# Side-chain preferences of a nanobody designed against a bacterial rhodanese domain

The target is a bacterial rhodanese domain-containing protein, with the sequence: MVARKTIDELLAQARAGLVRVGPHEARDAIRGGALLIDIRSESQRAADGIVPDAIWFARNVLEWRCDPSCEARDDRVGGLERRLIVMCDAGYQSSLGAATLQQLGFASATDLVGGFQAWRAAGLQVAALVETSETR

The starting binder is a 112-residue nanobody: EVQLVESGGGLVQAGGSLRLSCVASGIDISKYGFAWYRQPPGNERDWVATIYQEVIFYADSVKGRFTVSRDNAKNTLYLQMNSLEPEDTATYYCWDGKHKIWGQGTLVTVSS

This is the structural model for those sequences.
Amino acid sequence: MVARKTIDELLAQARAGLVRVGPHEARDAIRGGALLIDIRSESQRAADGIVPDAIWFARNVLEWRCDPSCEARDDRVGGLERRLIVMCDAGYQSSLGAATLQQLGFASATDLVGGFQAWRAAGLQVAALVETSETR
Amino acid sequence: EVQLVESGGGLVQAGGSLRLSCVASGIDISKYGFAWYRQPPGNERDWVATIYQEVIFYADSVKGRFTVSRDNAKNTLYLQMNSLEPEDTATYYCWDGKHKIWGQGTLVTVSS
């Protein structure tokens, strides 16, 4: 029988290389020039709101939107030296994403412990997605 | 219809301990995130701690002295405060991030 890894083992492996941040640490890092990347689904953003200073990439395209060699790269990501903080809803899949961004060369990439839910629980700034629905 | 009610405040000597309670109604504390804040006399509200599921964060000024816990059966959050100092004197509030609701607060006075 070939040994498999559980999802908890994969998360632990991903997190071993991350200097993960809590909500207030993330806010301070953003004020210092870090980029917060919201990878939540459109339905989660519509239901619960957004962090106004974050940019949004769906989880399934995150790596292509960040990789410097990729045609789909978003210029807002900046250079490999920039600190990227990945935020999912509860702080799980963002750890996998952040570990992969480190493999792409973003050595300081990490994720937000507790995700959007912890950010909101901490009383940090949240806005309604409806305020952005006017852009086409 | 979401309500948060804090209790357990009072007068305590420096070095003493208190446990604050926040009873929630209209929201399931096991599913959503909450925070404790405090407002010292004449000052702004300061963040103290946040809890979401199994994740807990503390402000540097209270790490090692304060502990957040919960009792899901009573739908109640707790703030255990040990080694209290006069600087901990404040009205303590719990905060519901989902509905953006504050409790009424409970006063803690730490005398030297």
């Amino acid at each position: 029988m070939v040994a498999r890894k559980t999802i908890d083992e994969l998360l632990a492996q991903a997190r071993a290389g991350l200097v993960r941040v809590g909500p207030h640490e993330a806010r301070d890092a953003i004020r210092g020039g870090a980029l917060l990347i919201d990878i939540r689904s459109e339905s989660q953003r519509a239901a619960d709101g957004i962090v106004p200073d974050a940019i949004w990439f769906a989880r399934n395209v995150l790596e292509w939107r960040c990789d410097p060699s990729c045609e789909a790269r978003d210029d807002r990501v900046g250079g490999l030296e920039r600190r990227l903080i990945v935020m999912c809803d509860a702080g799980y899949q963002s750890s996998l994403g952040a570990a992969t961004l480190q493999q792409l060369g973003f050595a300081s990439a990490t994720d937000l412990v507790g995700g959007f839910q912890a950010w909101r629980a901490a009383g940090l700034q949240v806005a309604a997605l409806v305020e952005t629905s006017e852009t086409r | 219809e979401v309500q948060l009610v804090e209790s357990g405040g009072g007068l305590v000597q420096a070095g003493g301990s208190l446990r604050l309670s926040c009873v929630a109604s209209g929201i399931d504390i096991s599913k959503y995130g909450f925070a404790w804040y405090r407002q010292p006399p004449g000052n702004e509200r300061d963040w103290v701690a946040t809890i979401y599921q199994e994740v807990i964060f503390y402000a540097d000024s209270v790490k090692g002295r304060f502990t957040v816990s919960r009792d899901n059966a009573k739908n109640t959050l707790y703030l255990q405060m040990n080694s209290l100092e006069p600087e901990d004197t404040a009205t303590y509030y719990c905060w519901d991030g989902k509905h953006k609701i504050w409790g009424q607060g409970t006063l803690v006075t730490v005398s030297s």

Residues are numbered sequentially along each chain, not by an antibody scheme. The site centres on the target's helical residues Q117, A118, R120, A121 and A122, flanked by the loop residues V113, G114, G123 and V126, with G22, P23 and H24 alongside. The starting nanobody meets it through CDR2, CDR3 and the framework, where Y37 hydrogen bonds to the backbone of target A122 and W47 rests against target H24.

All structures here are computed, and every effect on binding is a judgement of a predicted interface, not a measurement. Each candidate carries mutations in the binder and is compared with the incumbent, the best design so far.

## 1. Y52->F

Y52, in CDR2, lies against target A90, G114, Q117 and A118. Think of Y52->F as a neutral mutation for predicted binding. Phenylalanine keeps the same partners, which suggests that the ring does the work and the hydroxyl adds little. The starting design remains the incumbent.

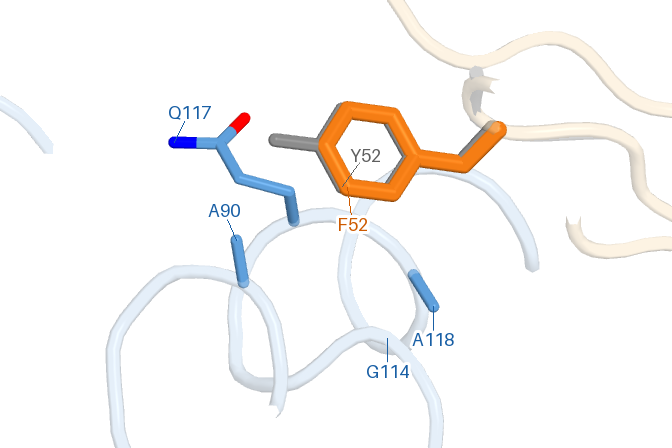
Y52->F beside target A90, G114, Q117 and A118, with the old side chain in gray, the new one in orange and target residues in blue. The close-ups each come from a single predicted structure, whose polar contacts are dashed; some don't hold up in repeat predictions, and the text doesn't count them.

## 2. G97->P

G97, in CDR3, grazes target R120 and A121. G97->P probably leaves the binder holding the target far less tightly, according to the prediction, and is dropped. No reliable bound arrangement emerges. Proline adds bulk and restricts the backbone, either of which could upset a loop this close to the target helix.

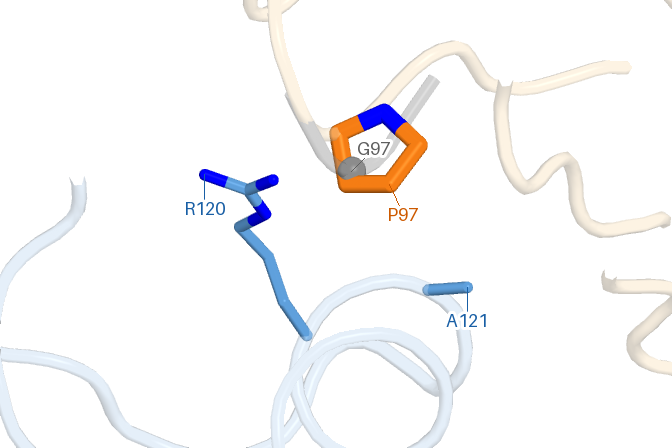
G97->P with target R120 and A121.

## 3. T50->N and G97->E

T50, in CDR2, sits on target A121 and A122, while G97 skims R120 and A121. The candidate with T50->N and G97->E shows greatly reduced predicted binding and is discarded. It cannot be placed on the target with confidence. Both mutations bring larger polar groups toward an alanine-rich surface, but their effects cannot be separated.

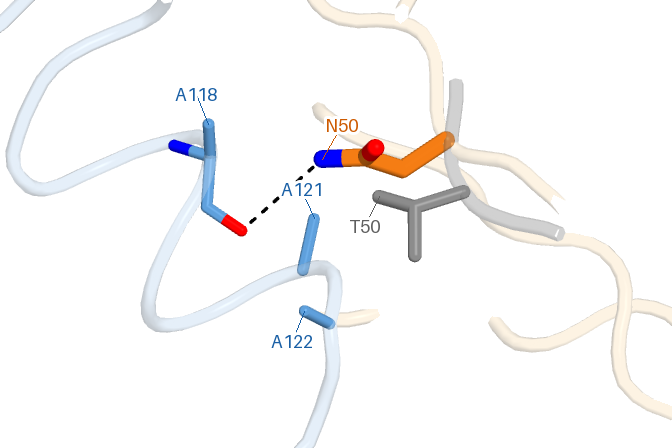
T50->N with target A118, A121 and A122.

## 4. F34->A

F34, in CDR1, makes only glancing contact with target A121. Set against the incumbent, the F34->A candidate is predicted to bind better, and it takes over. Alanine touches A121 just as lightly, so the contacts do not explain the gain. Removing the ring may let neighbouring binder residues settle more favourably.

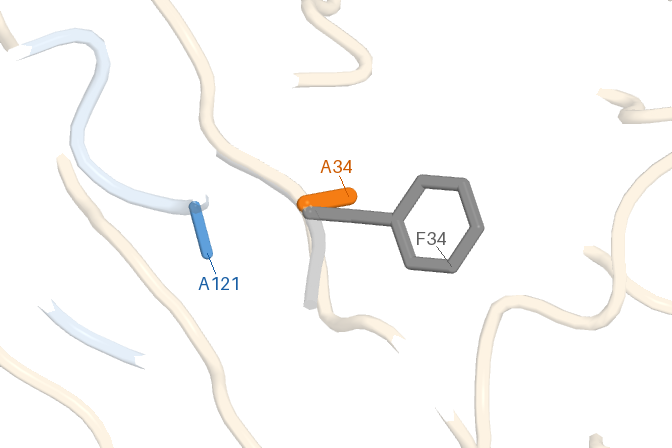
F34->A with target A121.

## 5. F57->Y and K98->I

F57, in CDR2, covers target G22, P23 and V113. K98, in CDR3, forms a salt bridge with target D48 and leans on target R120 despite their like charges. With F57->Y and K98->I, the computed outcome is a steep decline in binding, and neither is kept. The binder's position becomes uncertain. A hydroxyl on a nonpolar patch or the loss of the lysine could be responsible.

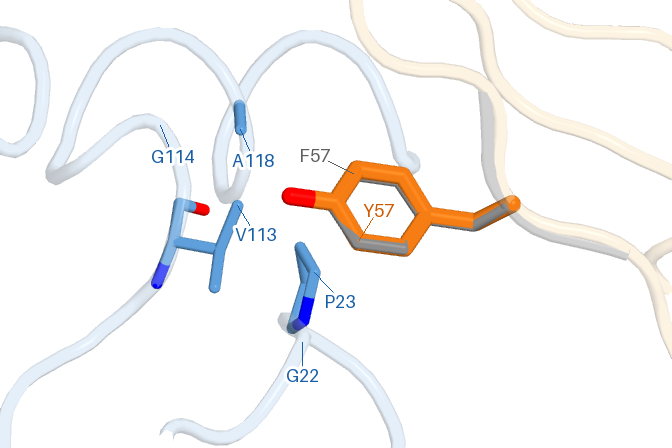
F57->Y, with the candidate laid onto the earlier design's pose, beside target G22, P23, V113, G114 and A118.

## 6. Y52->L

The ring of Y52 spans target A90, G114, Q117 and A118. What follows from Y52->L is a severe impairment of modelled binding, so tyrosine stays. No dependable pose is found. Leucine is hydrophobic but branched, and this shallow surface seems to need a flat face.

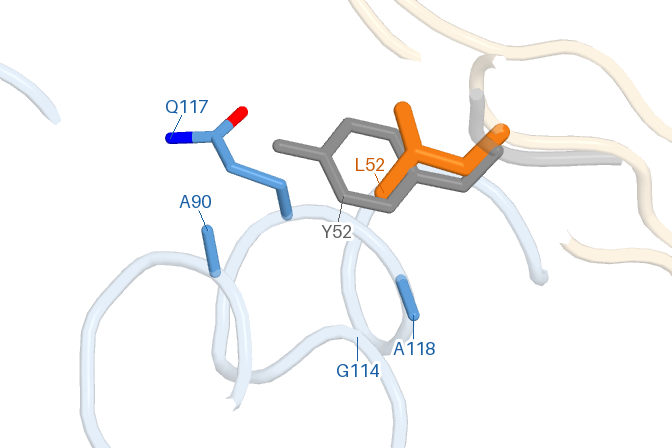
Y52->L with target A90, G114, Q117 and A118.

## 7. G33->D and G97->S

G33, in CDR1, brushes target A121, and G97 brushes target R120. Think of G33->D with G97->S as a major downgrade to predicted binding; the incumbent stands. The candidate has no convincing bound position. Either new side chain might crowd the helix where glycine leaves room.

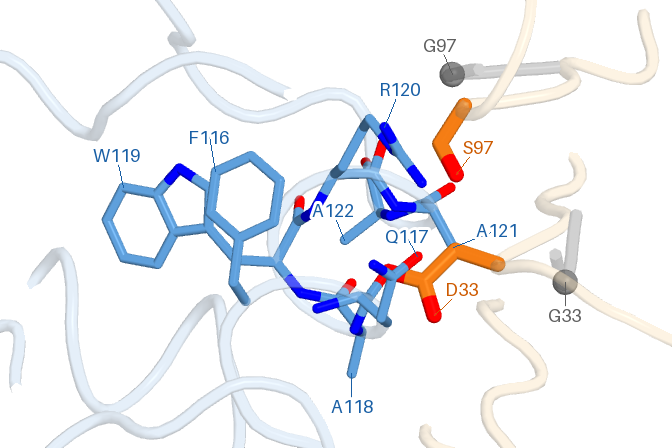
G33->D and G97->S, with the candidate laid onto the earlier design's pose, beside target residues F116 to A122.

## 8. G97->A

In the incumbent, G97 only just reaches target R120. G97->A is expected to leave the binder attached far less tightly, and is rejected. Alanine presses on target R120 and A121, but binder K98 loses its packing against R120. Even a methyl group apparently disturbs the loop, so added contact need not mean a better fit.

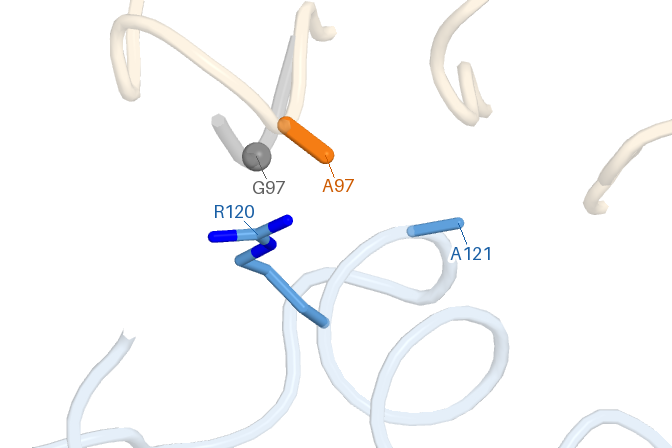
G97->A with target R120 and A121.

## 9. I51->Y

I51, in CDR2, has marginal contact with target A121. The I51->Y candidate shows reduced binding in the model and is set aside. Tyrosine gains nothing at A121, while the neighbouring Y52 loses touch with target A90. The larger residue may act indirectly, by shifting CDR2.

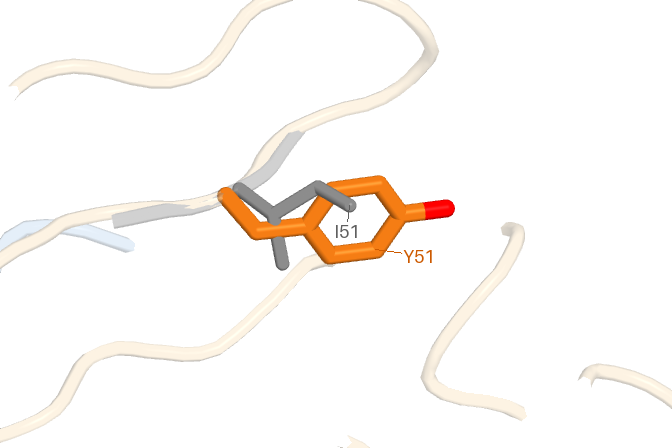
I51->Y, with no target residue near enough to be drawn.

## 10. Y52->W

Y52 again starts from its seat on target A90, G114, Q117 and A118. Compared with the incumbent, the Y52->W candidate has inferior predicted binding and is not retained. Tryptophan keeps these partners and also reaches target A121, but binder K98 loses both its salt bridge to D48 and its packing on R120. The bigger ring may nudge the nanobody out of its preferred position.

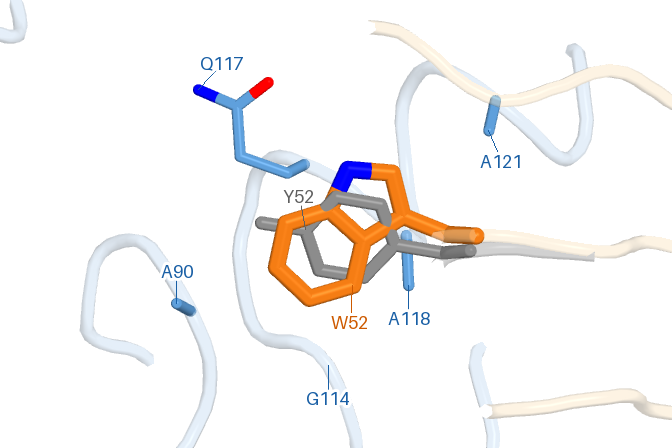
Y52->W with target A90, G114, Q117, A118 and A121.

## 11. G97->D

G97 lies at the edge of target R120. When G97->D is made, the outcome is a sharp fall in computed binding, and glycine is kept. The complex has no trustworthy pose. Aspartate might in principle pair with the arginine, but the results with proline and alanine suggest that space or backbone freedom matters more than charge.

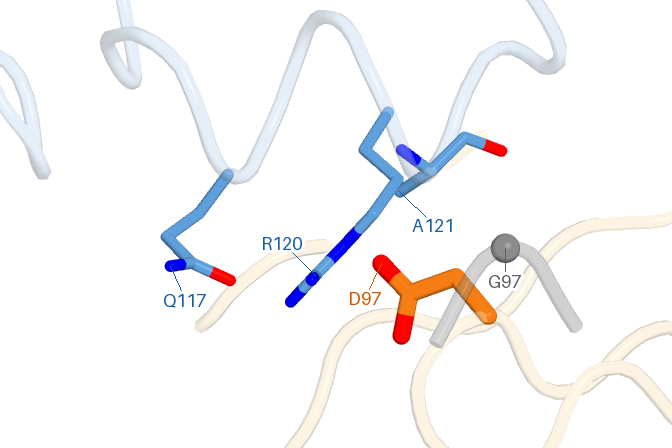
G97->D with target Q117, R120 and A121.

## 12. D28->S and Y52->F

D28, in CDR1, has no persistent contact with the target, whereas Y52 rests on target A90, G114, Q117 and A118. What follows from D28->S with Y52->F is enhanced predicted binding, and both join F34->A in the new incumbent. Serine remains uninvolved and phenylalanine keeps the tyrosine's partners, so the contacts offer no explanation. The earlier neutrality of Y52->F hints at a role for D28->S, but that comparison lacked F34->A, and the credit stays with the pair.

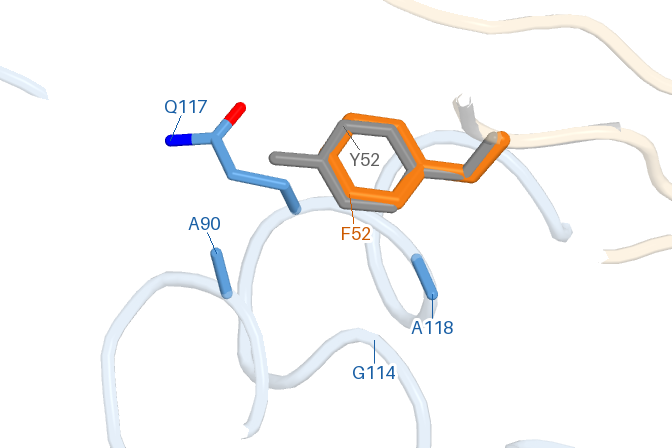
Y52->F with target A90, G114, Q117 and A118.

## 13. F52->V

F52 now lies across target A90, G114, Q117 and A118. Think of F52->V as a large downgrade to modelled binding, which leaves the incumbent in place. Valine still touches Q117 and A118 but no longer reaches A90 or G114. Like leucine, it seems unable to stand in for an aromatic ring.

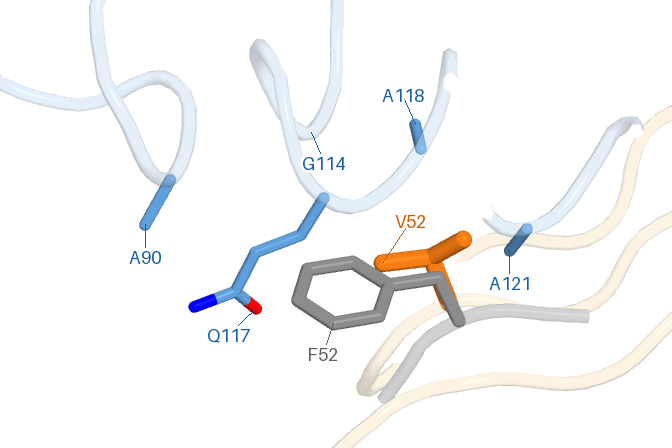
F52->V with target A90, G114, Q117, A118 and A121.

## 14. V55->L

V55, in CDR2, makes a hydrophobic contact with target V113. V55->L is predicted to leave the binder holding on about as tightly, so valine stays. Leucine also meets V113. Elsewhere, binder K100 gains a hydrogen bond to the backbone of target V126, while F52 loses contact with target G114; these changes may offset each other.

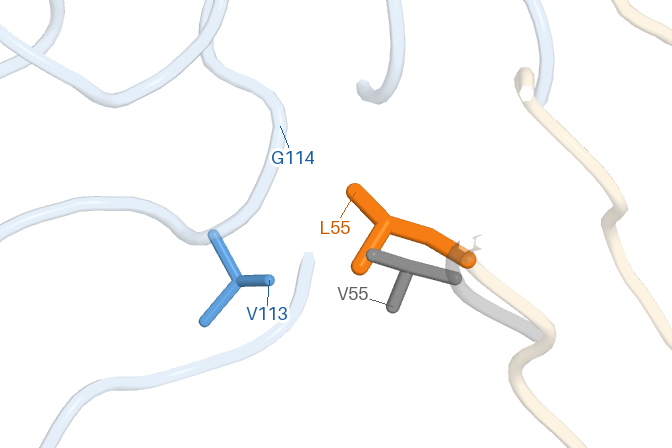
V55->L with target V113 and G114.

## 15. W95->H

In the incumbent, W95 of CDR3 lies against target G123 and hydrogen bonds to the backbone of target R120. The W95->H candidate shows improved predicted binding and becomes the incumbent. Histidine loses the hydrogen bond and scarcely meets G123, and binder K98 gives up its salt bridge to target D48. These losses cannot account for the gain, although the smaller ring may ease the approach to the helix end.

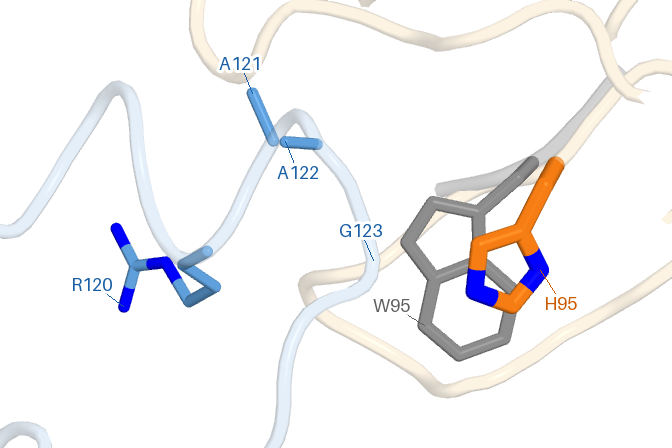
W95->H with target R120, A121, A122 and G123.

## The final design and what the target favours

The best design overall carries D28->S, F34->A, Y52->F and W95->H: EVQLVESGGGLVQAGGSLRLSCVASGISISKYGAAWYRQPPGNERDWVATIFQEVIFYADSVKGRFTVSRDNAKNTLYLQMNSLEPEDTATYYCHDGKHKIWGQGTLVTVSS

Its interface is modelled with confidence, and it is predicted to bind far better than the starting design.

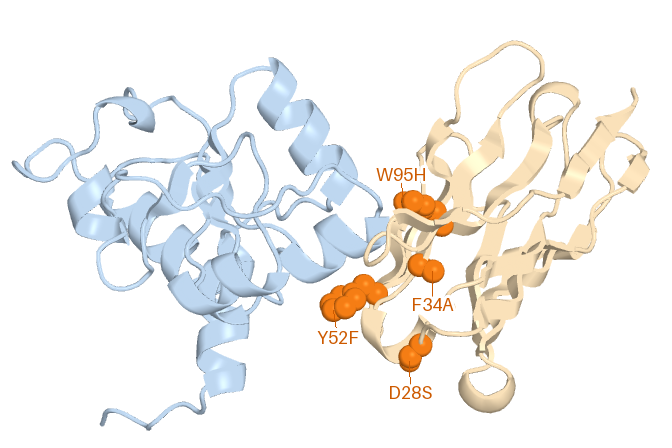
The final complex, with the target in pale blue, the binder in pale orange and side chains that differ from the start as orange spheres.

The predictions favour close, largely nonpolar cover of the target's alanine-rich helix. In the final model, F52 lies on target Q117, A118 and A121, T50 on A121 and A122, and A35 on A122. Beside the helix, F57 covers target G22, P23 and V113, V55 meets V113, and W47 meets H24. Y37 and K100 hydrogen bond to the backbones of target A122 and V126, respectively. K98 rests on target R120, and its salt bridge appears dispensable.

On the binder, the predictions favour phenylalanine or tyrosine at 52, glycine at 97, and the smaller alanine and histidine at 34 and 95, with valine or leucine acceptable at 55. They argue against branched aliphatic residues or tryptophan at 52, tyrosine at 51, and every side chain tried at 97. G33, T50, F57 and K98 change only in paired mutations, all unfavourable, so keeping them is prudent, although their individual needs remain unresolved.